# Side-chain chemistry of a nanobody against an Hpt domain

A binder to a helical surface that mixes hydrophobic and charged residues must cover the nonpolar side chains without stranding the polar ones, which give up their water on burial. This was the problem posed by an Hpt domain-containing protein from *Fundidesulfovibrio*, where leucines and phenylalanines shared the site with glutamates, basic residues and a histidine. All structures and effects on binding described here were computed with a model, and none was measured.

Target sequence: MDINRVPQALRPLLPEFVASGRETLARVREAVAAGEWEAARKAAHALKGSCQLFQLRELGEAARLAEEALLRGEGAREELREFEELLEAVASGK

Starting nanobody (VHH): QVQLQESGGGLVQAGDSLRLSCTTSGSNFRKYDMGWFRQAPGEEREFGASIPSSGFAQYADSVKGRFTISRDNAKNTVYLQMNSLKAEDTAVYYCAASPFWLARDLEDFDYWGQGTQVTVSS

Backbone model:
């Protein structure tokens, strides 16, 4: 993942991006566990929007695929795991 | 639960300024992105501006440079300063709250005020 693509004006917000990403990912997982597919989809959509703003392409693609799976009533387990791994790479500066 | 109440709308002339306020009730104001949307007659509600508690504001292109969103987390209040108003700014302005960071899409906002009318005469 190429963190150098993040617009310079947004780079000071990366700690908040990571914190917000973790919180929203938890919302997706909680909604899936409760069978609340539309709530899960909406939360995944918000993750995708933040990633697109930050131009984090791989992270955004994982969120997009998760949203698509959730729209079909699928758990998106692999897509969410991929998202989490990429998000933690952002958190560690890699 | 969050309840939102807008104020400050009215009739003004083109070129004037107007400041909208939105007070919130309920818990966790600091957890929400606050936004302003607007709806002109016969049109769909559209994004105007939003601001997370960290203060990084986003704007629609049509209002960028003229409108300023701000928030006072201690007063649970969000503001929209509207300068250089134009006839096309005539709309009902809605305050909204989203649980999602940097929210911008209509569907991202779960809580809505009743709206306040802004009318800009030429």
């Amino acid at each position: 993942m190429d963190i150098n693509r993040v617009p310079q004006a947004l780079r000071p917000l990366l700690p908040e991006f990571v914190a917000s990403g973790r919180e929203t990912l938890a919302r997706v997982r909680e909604a899936v566990a409760a069978g609340e597919w539309e709530a899960a989809r909406k939360a995944a959509h918000a993750l995708k929007g933040s990633c697109q703003l930050f131009q984090l392409r791989e992270l955004g693609e994982a969120a997009r695929l998760a949203e698509e799976a959730l729209l079909r009533g699928e758990g998106a387990r692999e897509e969410l795991r991929e998202f989490e791994e990429l998000l933690e790479a952002v958190a560690s500066g890699k | 639960q969050v309840q939102l109440q807008e104020s400050g709308g009215g009739l003004v002339q083109a070129g004037d300024s107007l400041r909208l306020s939105c007070t919130t009730s309920g818990s966790n104001f600091r957890k929400y992105d606050m936004g302003w949307f607007r709806q002109a007659p016969g049109e769909e509600r559209e994004f105007g501006a939003s601001i997370p508690s960290s203060g990084f504001a986003q704007y629609a292109d049509s209002v960028k440079g003229r409108f300023t969103i701000s928030r006072d987390n201690a007063k649970n209040t969000v503001y929209l300063q509207m300068n250089s108003l134009k006839a096309e700014d005539t709309a009902v302005y809605y305050c909204a709250a989203s649980p999602f960071w940097l929210a911008r899409d209509l569907e991202d906002f779960d809580y809505w005020g009743q709206g306040t009318q802004v009318t800009v005469s030429s």

Residues were numbered sequentially along each chain, without an antibody numbering scheme. In the binder's CDR2, Ser54 hydrogen-bonded to target Glu16, and Phe56 rested on target Leu10 and Leu13. In CDR3, Phe100, Trp101 and Leu102 packed against the helices, while Asp105, Glu107 and Asp110 engaged target His45, Arg41 and Lys42, respectively.

Each candidate was made from, and compared with, the best design so far, termed the template. Mutations always refer to the binder.

## W101K

The W101K candidate greatly underperformed the starting template in silico. Trp101 had packed against target Leu13, Glu16, Phe17, Ser20 and Phe54, with a hydrogen bond to Glu16 and a backbone-mediated one to Ser50. The lysine variant had no reliable pose. Although lysine could in principle pair with Glu16, a charged chain probably made a poor substitute for a ring among hydrophobic neighbours.

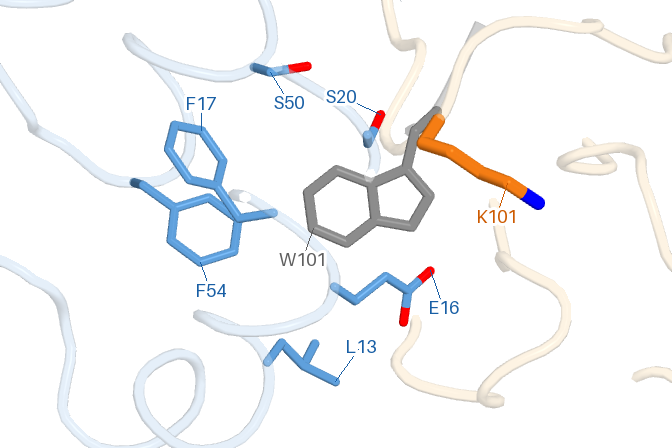
W101K is shown with the old side chain in gray, the new one in orange, and target Leu13, Glu16, Phe17, Ser20, Ser50 and Phe54 in blue. These views use one predicted model apiece and draw its polar contacts as dashes; some don't hold up in repeat predictions, and the text doesn't count them.

## P99R and D105R

Combining P99R and D105R in CDR3 made binding far less likely, by the model, and the nanobody could not be placed with confidence. Pro99 had grazed target Arg27, and Asp105 had hydrogen-bonded to target His45. Two arginines may have been unwelcome beside this basic region, but their effects could not be separated.

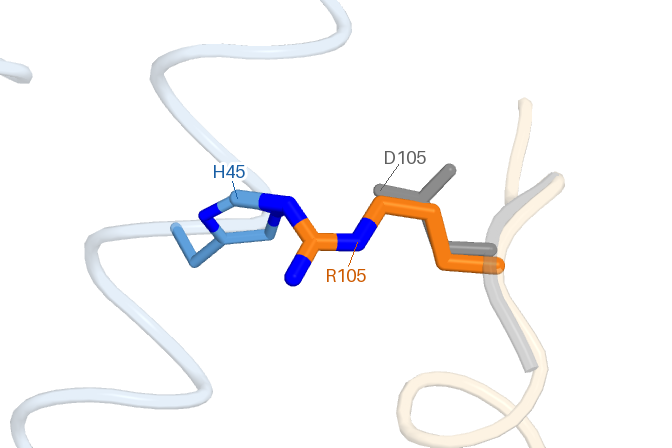
D105R is shown with target His45.

## D108N

With D108N in CDR3, the candidate outperformed the template in silico. Asp108 had only brushed target His45, whereas Asn108 hydrogen-bonded to the backbone of target Lys42 and packed on Ala46. A neutral side chain is cheaper to desolvate than a carboxylate, which plausibly let it settle against the helix. This candidate became the template.

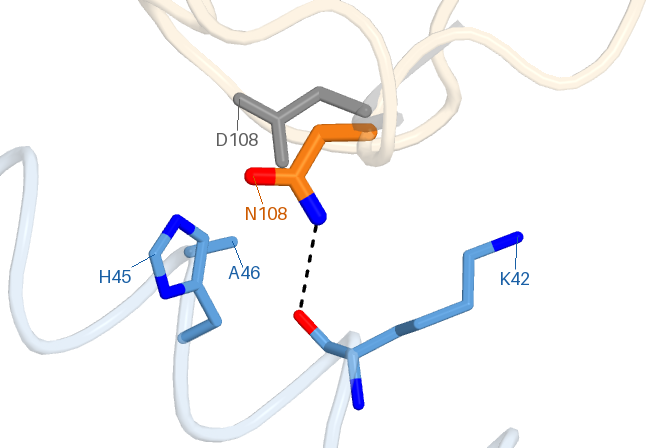
D108N is shown with target Lys42, His45 and Ala46.

## F56L and F100W

The pairing of F56L with F100W underperformed by a wide margin in silico and yielded no dependable complex. Phe56 had covered target Leu10 and Leu13, while Phe100 had lain against target Thr24, Lys42, Ala43 and Ala46. Both replacements were hydrophobic, so shape was the likelier difficulty: leucine might have covered too little, or tryptophan needed too much room.

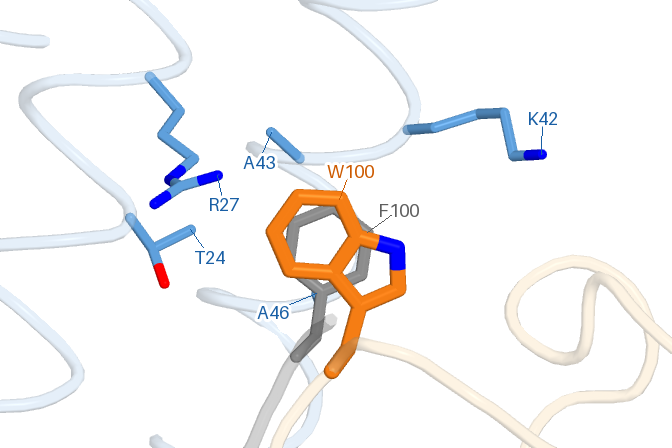
F100W is shown with target Thr24, Arg27, Lys42, Ala43 and Ala46.

## W101I

By the model, W101I left the nanobody much less likely to bind. No convincing pose replaced the one in which Trp101 had packed around target Phe17 and Phe54 and hydrogen-bonded to Glu16. Isoleucine has neither a flat face nor a side-chain donor, so hydrophobicity alone appeared insufficient here.

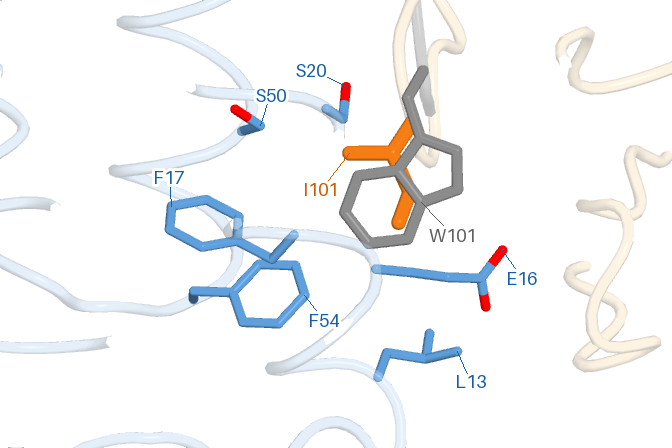
W101I is shown with target Leu13, Glu16, Phe17, Ser20, Ser50 and Phe54.

## L102K and E107Y

A candidate carrying L102K and E107Y in CDR3 underperformed severely in silico, with no trustworthy pose. Leu102 had packed on target Leu53. Glu107 had formed a salt bridge with target Arg41, a backbone-mediated hydrogen bond with Lys42, and packing and a hydrogen bond with His45, despite lying near the like charges of Glu38 and Glu67. Either a charge beside Leu53 or removal of the salt bridge could have been responsible.

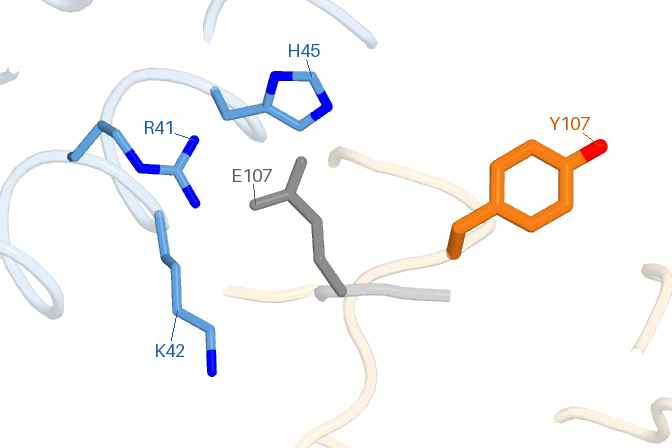
E107Y, laid onto the earlier design's pose, is shown with target Arg41, Lys42 and His45.

## F56S

On its own, F56S made binding far less likely, by the model. Ser56 kept no persistent contact with the target, where Phe56 had covered Leu10 and Leu13. A small hydroxyl-bearing side chain presumably could not shield these leucines from water.

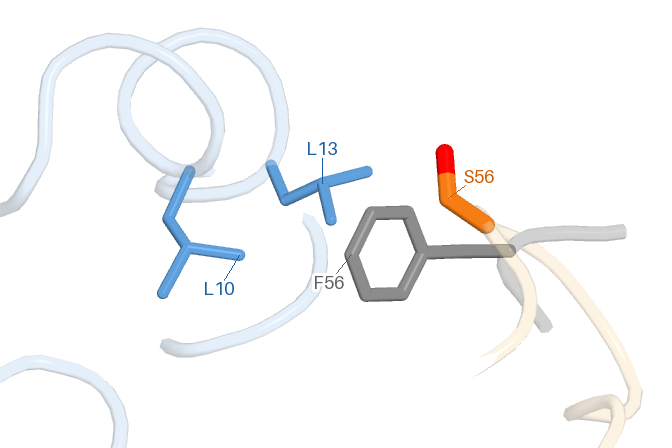
F56S is shown with target Leu10 and Leu13.

## F56R and E107Y

Together, F56R and E107Y underperformed the template in silico. Arg56 found no lasting replacement for the leucine contacts of Phe56. Tyr107 packed on target Lys42 and His45 but gave up the salt bridge to Arg41. The contacts did not explain why this pair cost less than F56S alone. The survival of a pose with Tyr107 did cast suspicion on L102K in the earlier pairing, without isolating it.

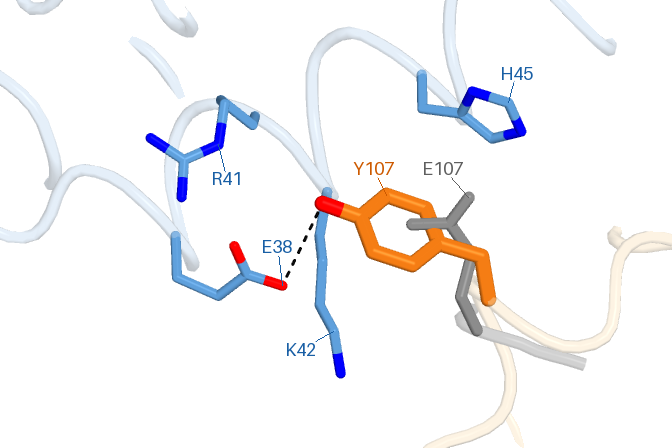
E107Y is shown with target Glu38, Arg41, Lys42 and His45.

## D105E

Lengthening an acidic side chain through D105E gave a candidate that the model judged less likely to bind. Glu105 still packed on target His45 but lacked the hydrogen bond made by Asp105. Since the charge was unchanged, the extra methylene probably carried the carboxylate out of position.

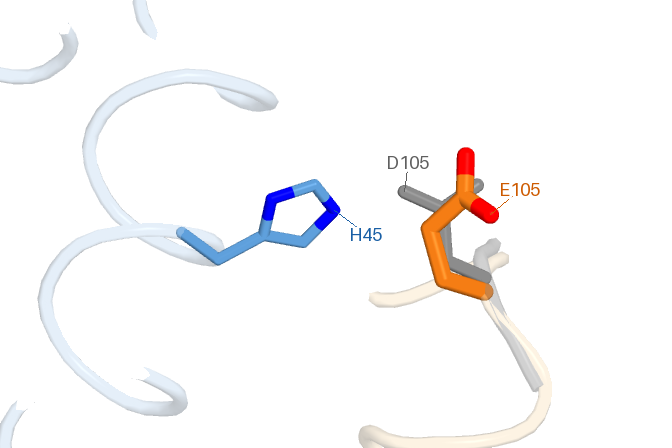
D105E is shown with target His45.

## F56L

Introduced singly, F56L underperformed in silico. Leu56 retained target Leu13 but no longer reached Leu10, and binder Trp101 lost its hydrogen bond to target Glu16. The larger ring thus seemed to span both leucines and help seat CDR3. The loss was milder than with F100W added, suggesting that Trp100 had carried its own cost.

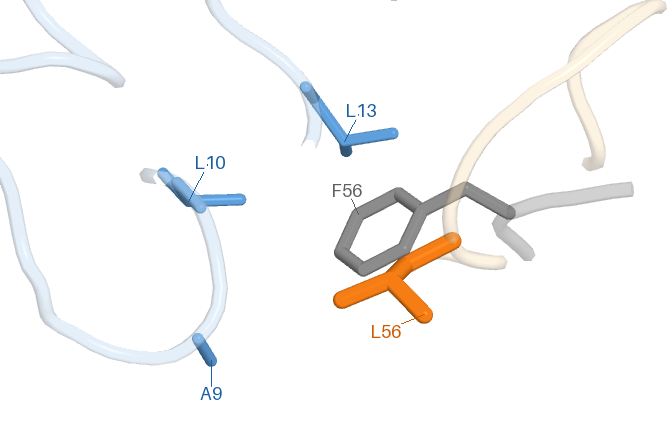
F56L is shown with target Ala9, Leu10 and Leu13.

## P99R and N108D

When P99R accompanied the reversion N108D, binding became much less likely, by the model. Arg99 brought a positive charge close to target Arg27, which proline had merely grazed. Asp108 gave up the contacts with target Lys42 and Ala46 and only skimmed His45, while binder Glu107 lost its hydrogen bond to that histidine. The drop exceeded the earlier gain from D108N, consistent with added repulsion from Arg99.

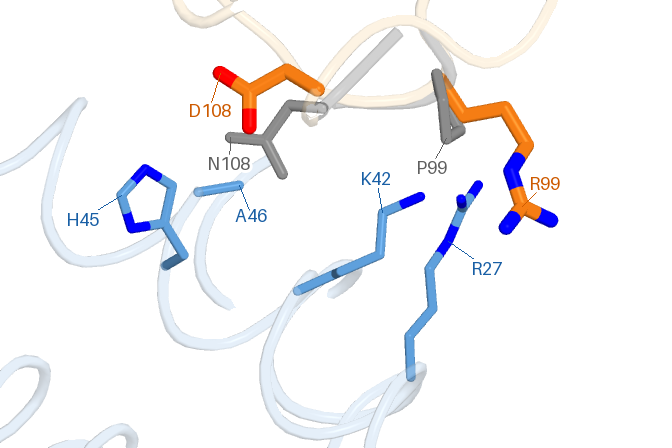
N108D and P99R are shown with target Arg27, Lys42, His45 and Ala46.

## F56E and E107R

The double mutation F56E and E107R underperformed heavily in silico, and the model found no credible pose. One change put a carboxylate where a ring had covered target Leu10 and Leu13; the other reversed the charge that had paired with target Arg41. Both were plausible liabilities, even though arginine might have complemented target Glu38 or Glu67.

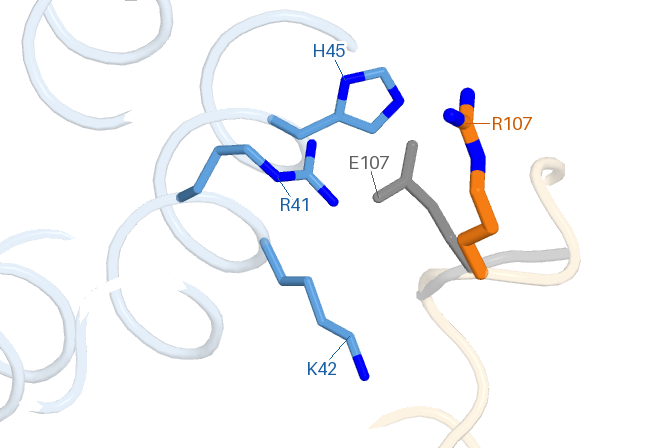
E107R, laid onto the earlier design's pose, is shown with target Arg41, Lys42 and His45.

## S54T and F56E

With S54T and F56E in CDR2, the nanobody was far less likely to bind, by the model. Thr54 packed on target Glu16 in place of serine's hydrogen bond, and Glu56 made no stable contact. Binder Trp101 also lost its bond to Glu16, so that carboxylate was deprived of both partners. Removing Phe56 might have accounted for the drop, leaving the effect of threonine uncertain.

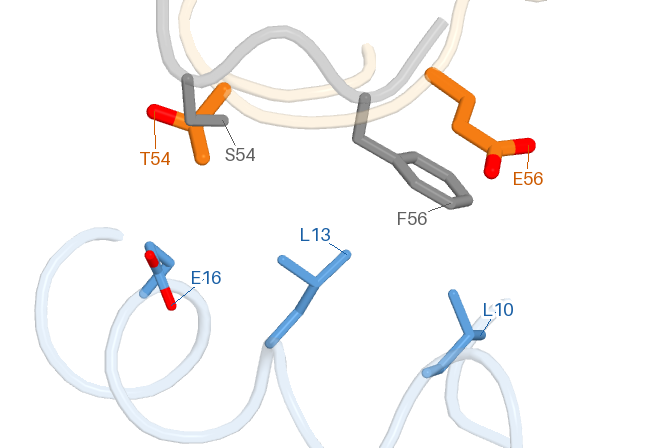
S54T and F56E are shown with target Leu10, Leu13 and Glu16.

## W101Y and N108L

The candidate combining W101Y and N108L outperformed the template in silico. Tyr101 no longer touched target Leu13, but preserved the hydrogen bond to Glu16 and the packing on Glu16, Phe17, Ser20 and Phe54. Leu108 exchanged asparagine's hydrogen bond for packing across target Lys42, His45 and Ala46, while binder Glu107 lost its contacts with His45. This comparison alone could not apportion the gain. Both mutations were carried into the new template.

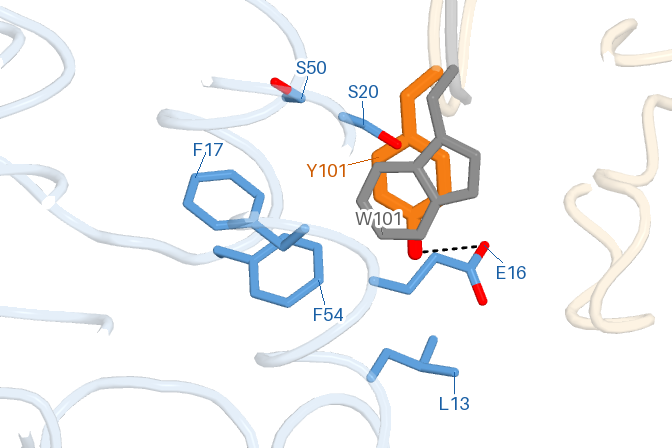
W101Y is shown with target Leu13, Glu16, Phe17, Ser20, Ser50 and Phe54.

## D110F

Applying D110F in CDR3 sharply lowered the likelihood of binding, by the model, and left the pose unresolved. Asp110 had formed a salt bridge with target Lys42. Phenylalanine could not balance that charge, suggesting that the tip of the lysine needed an acidic partner even though its nonpolar stem accepted packing.

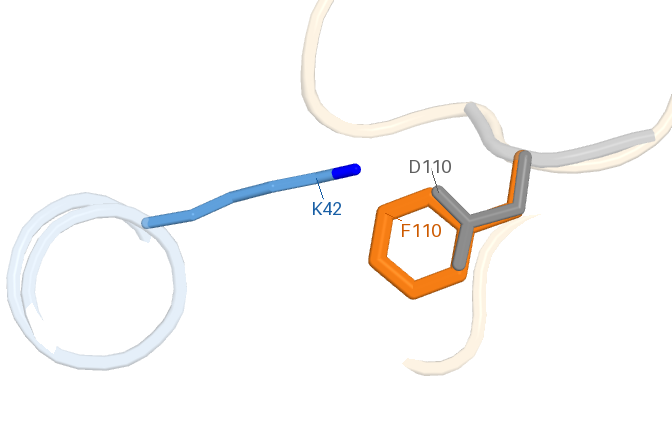
D110F, laid onto the earlier design's pose, is shown with target Lys42.

## Y101W

The reversion Y101W performed about as well as the template in silico. Trp101 made the same contacts as tyrosine, including the hydrogen bond to target Glu16, although binder Leu102 lost its packing on target Phe54. Either ring bearing a donor therefore seemed adequate, which pointed to N108L as the source of the preceding gain. The template kept Tyr101.

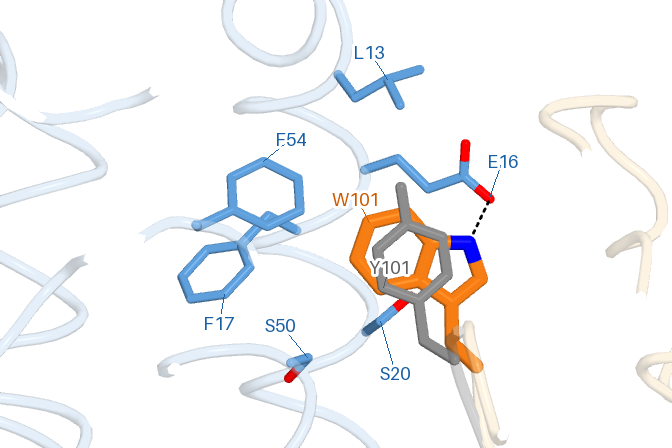
Y101W is shown with target Leu13, Glu16, Phe17, Ser20, Ser50 and Phe54.

## F100Y

By the model, F100Y left the likelihood of binding essentially unchanged. Like phenylalanine, Tyr100 packed on target Thr24, Lys42, Ala43 and Ala46. Its hydroxyl was apparently accommodated without gaining a partner, and Phe100 was retained.

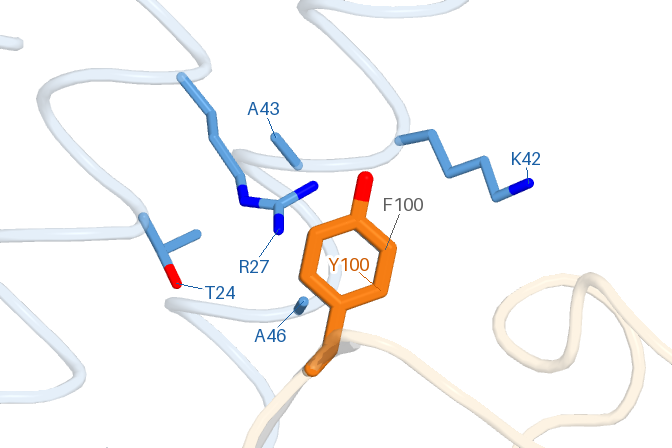
F100Y is shown with target Thr24, Arg27, Lys42, Ala43 and Ala46.

## L108G

Removing a side chain through L108G produced a candidate that greatly underperformed in silico. Gly108 had no consistent target contact, where leucine had covered Lys42, His45 and Ala46. Binder Glu107 regained its hydrogen bond to target His45, but this evidently did not offset the lost packing and, perhaps, a more flexible loop.

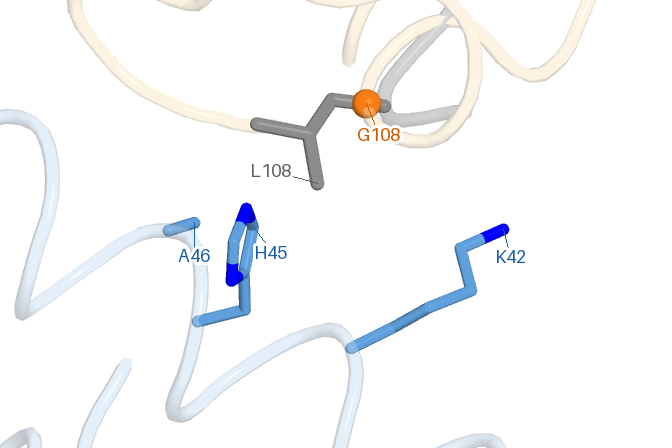
L108G is shown with target Lys42, His45 and Ala46.

## F56K and L108I

The combination of F56K and L108I was far less likely to bind, by the model. Lys56 only grazed target Ala9 and Leu13. Ile108 kept target Lys42 and Ala46 but missed His45, on which binder Glu107 now packed, no longer close to target Glu38. Binder Tyr101 also lost its hydrogen bond to target Glu16 and its packing on Phe54. Given the other results at position 56, the loss could not be pinned on isoleucine.

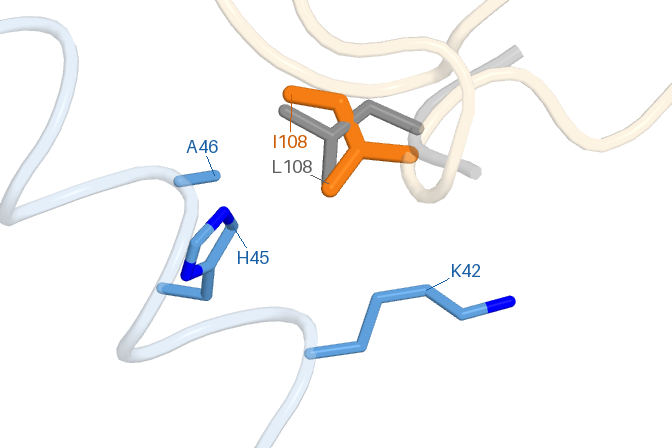
L108I is shown with target Lys42, His45 and Ala46.

## The final design

The best design overall carried W101Y and D108L, the latter reached by way of asparagine. It outperformed the starting nanobody by a large margin in silico, and its interface was predicted with confidence.

Final sequence: QVQLQESGGGLVQAGDSLRLSCTTSGSNFRKYDMGWFRQAPGEEREFGASIPSSGFAQYADSVKGRFTISRDNAKNTVYLQMNSLKAEDTAVYYCAASPFYLARDLELFDYWGQGTQVTVSS

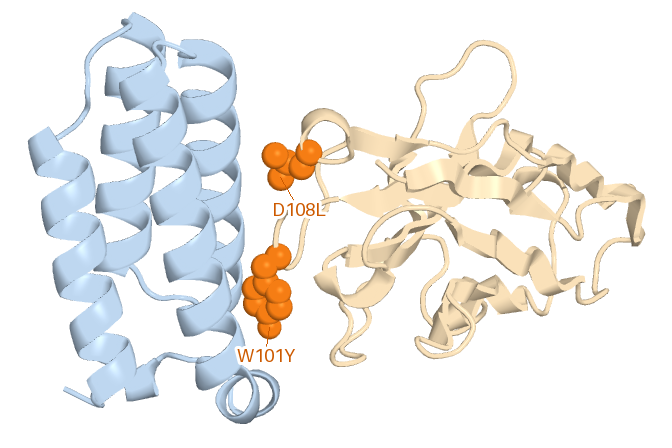
The final complex is shown with the target in pale blue, the binder in pale orange, and side chains that differ from the start as orange spheres.

## What the target asked of a binder

The predictions favored three aromatic anchors on the binder: phenylalanine at 56 across target Leu10 and Leu13; phenylalanine or tyrosine at 100 against target Thr24, Lys42, Ala43 and Ala46; and tyrosine or tryptophan at 101, packing on target Phe17 and Phe54 while donating a hydrogen bond to Glu16. At 108, leucine across target Lys42, His45 and Ala46 was preferred to asparagine, and asparagine to aspartate.

Around this core, they favored keeping binder Asp105 for target His45 and Asp110 for target Lys42. Binder Ser54, Pro99, Leu102 and Glu107 were also best retained, facing target Glu16, Arg27, Leu53 and Arg41 respectively, although they were changed only in combinations.

The predictions disfavored smaller or charged residues at 56, nonaromatic residues at 101, a longer acid at 105, glycine at 108 and phenylalanine at 110. More tentatively, they argued against tryptophan at 100 and added positive charge in CDR3.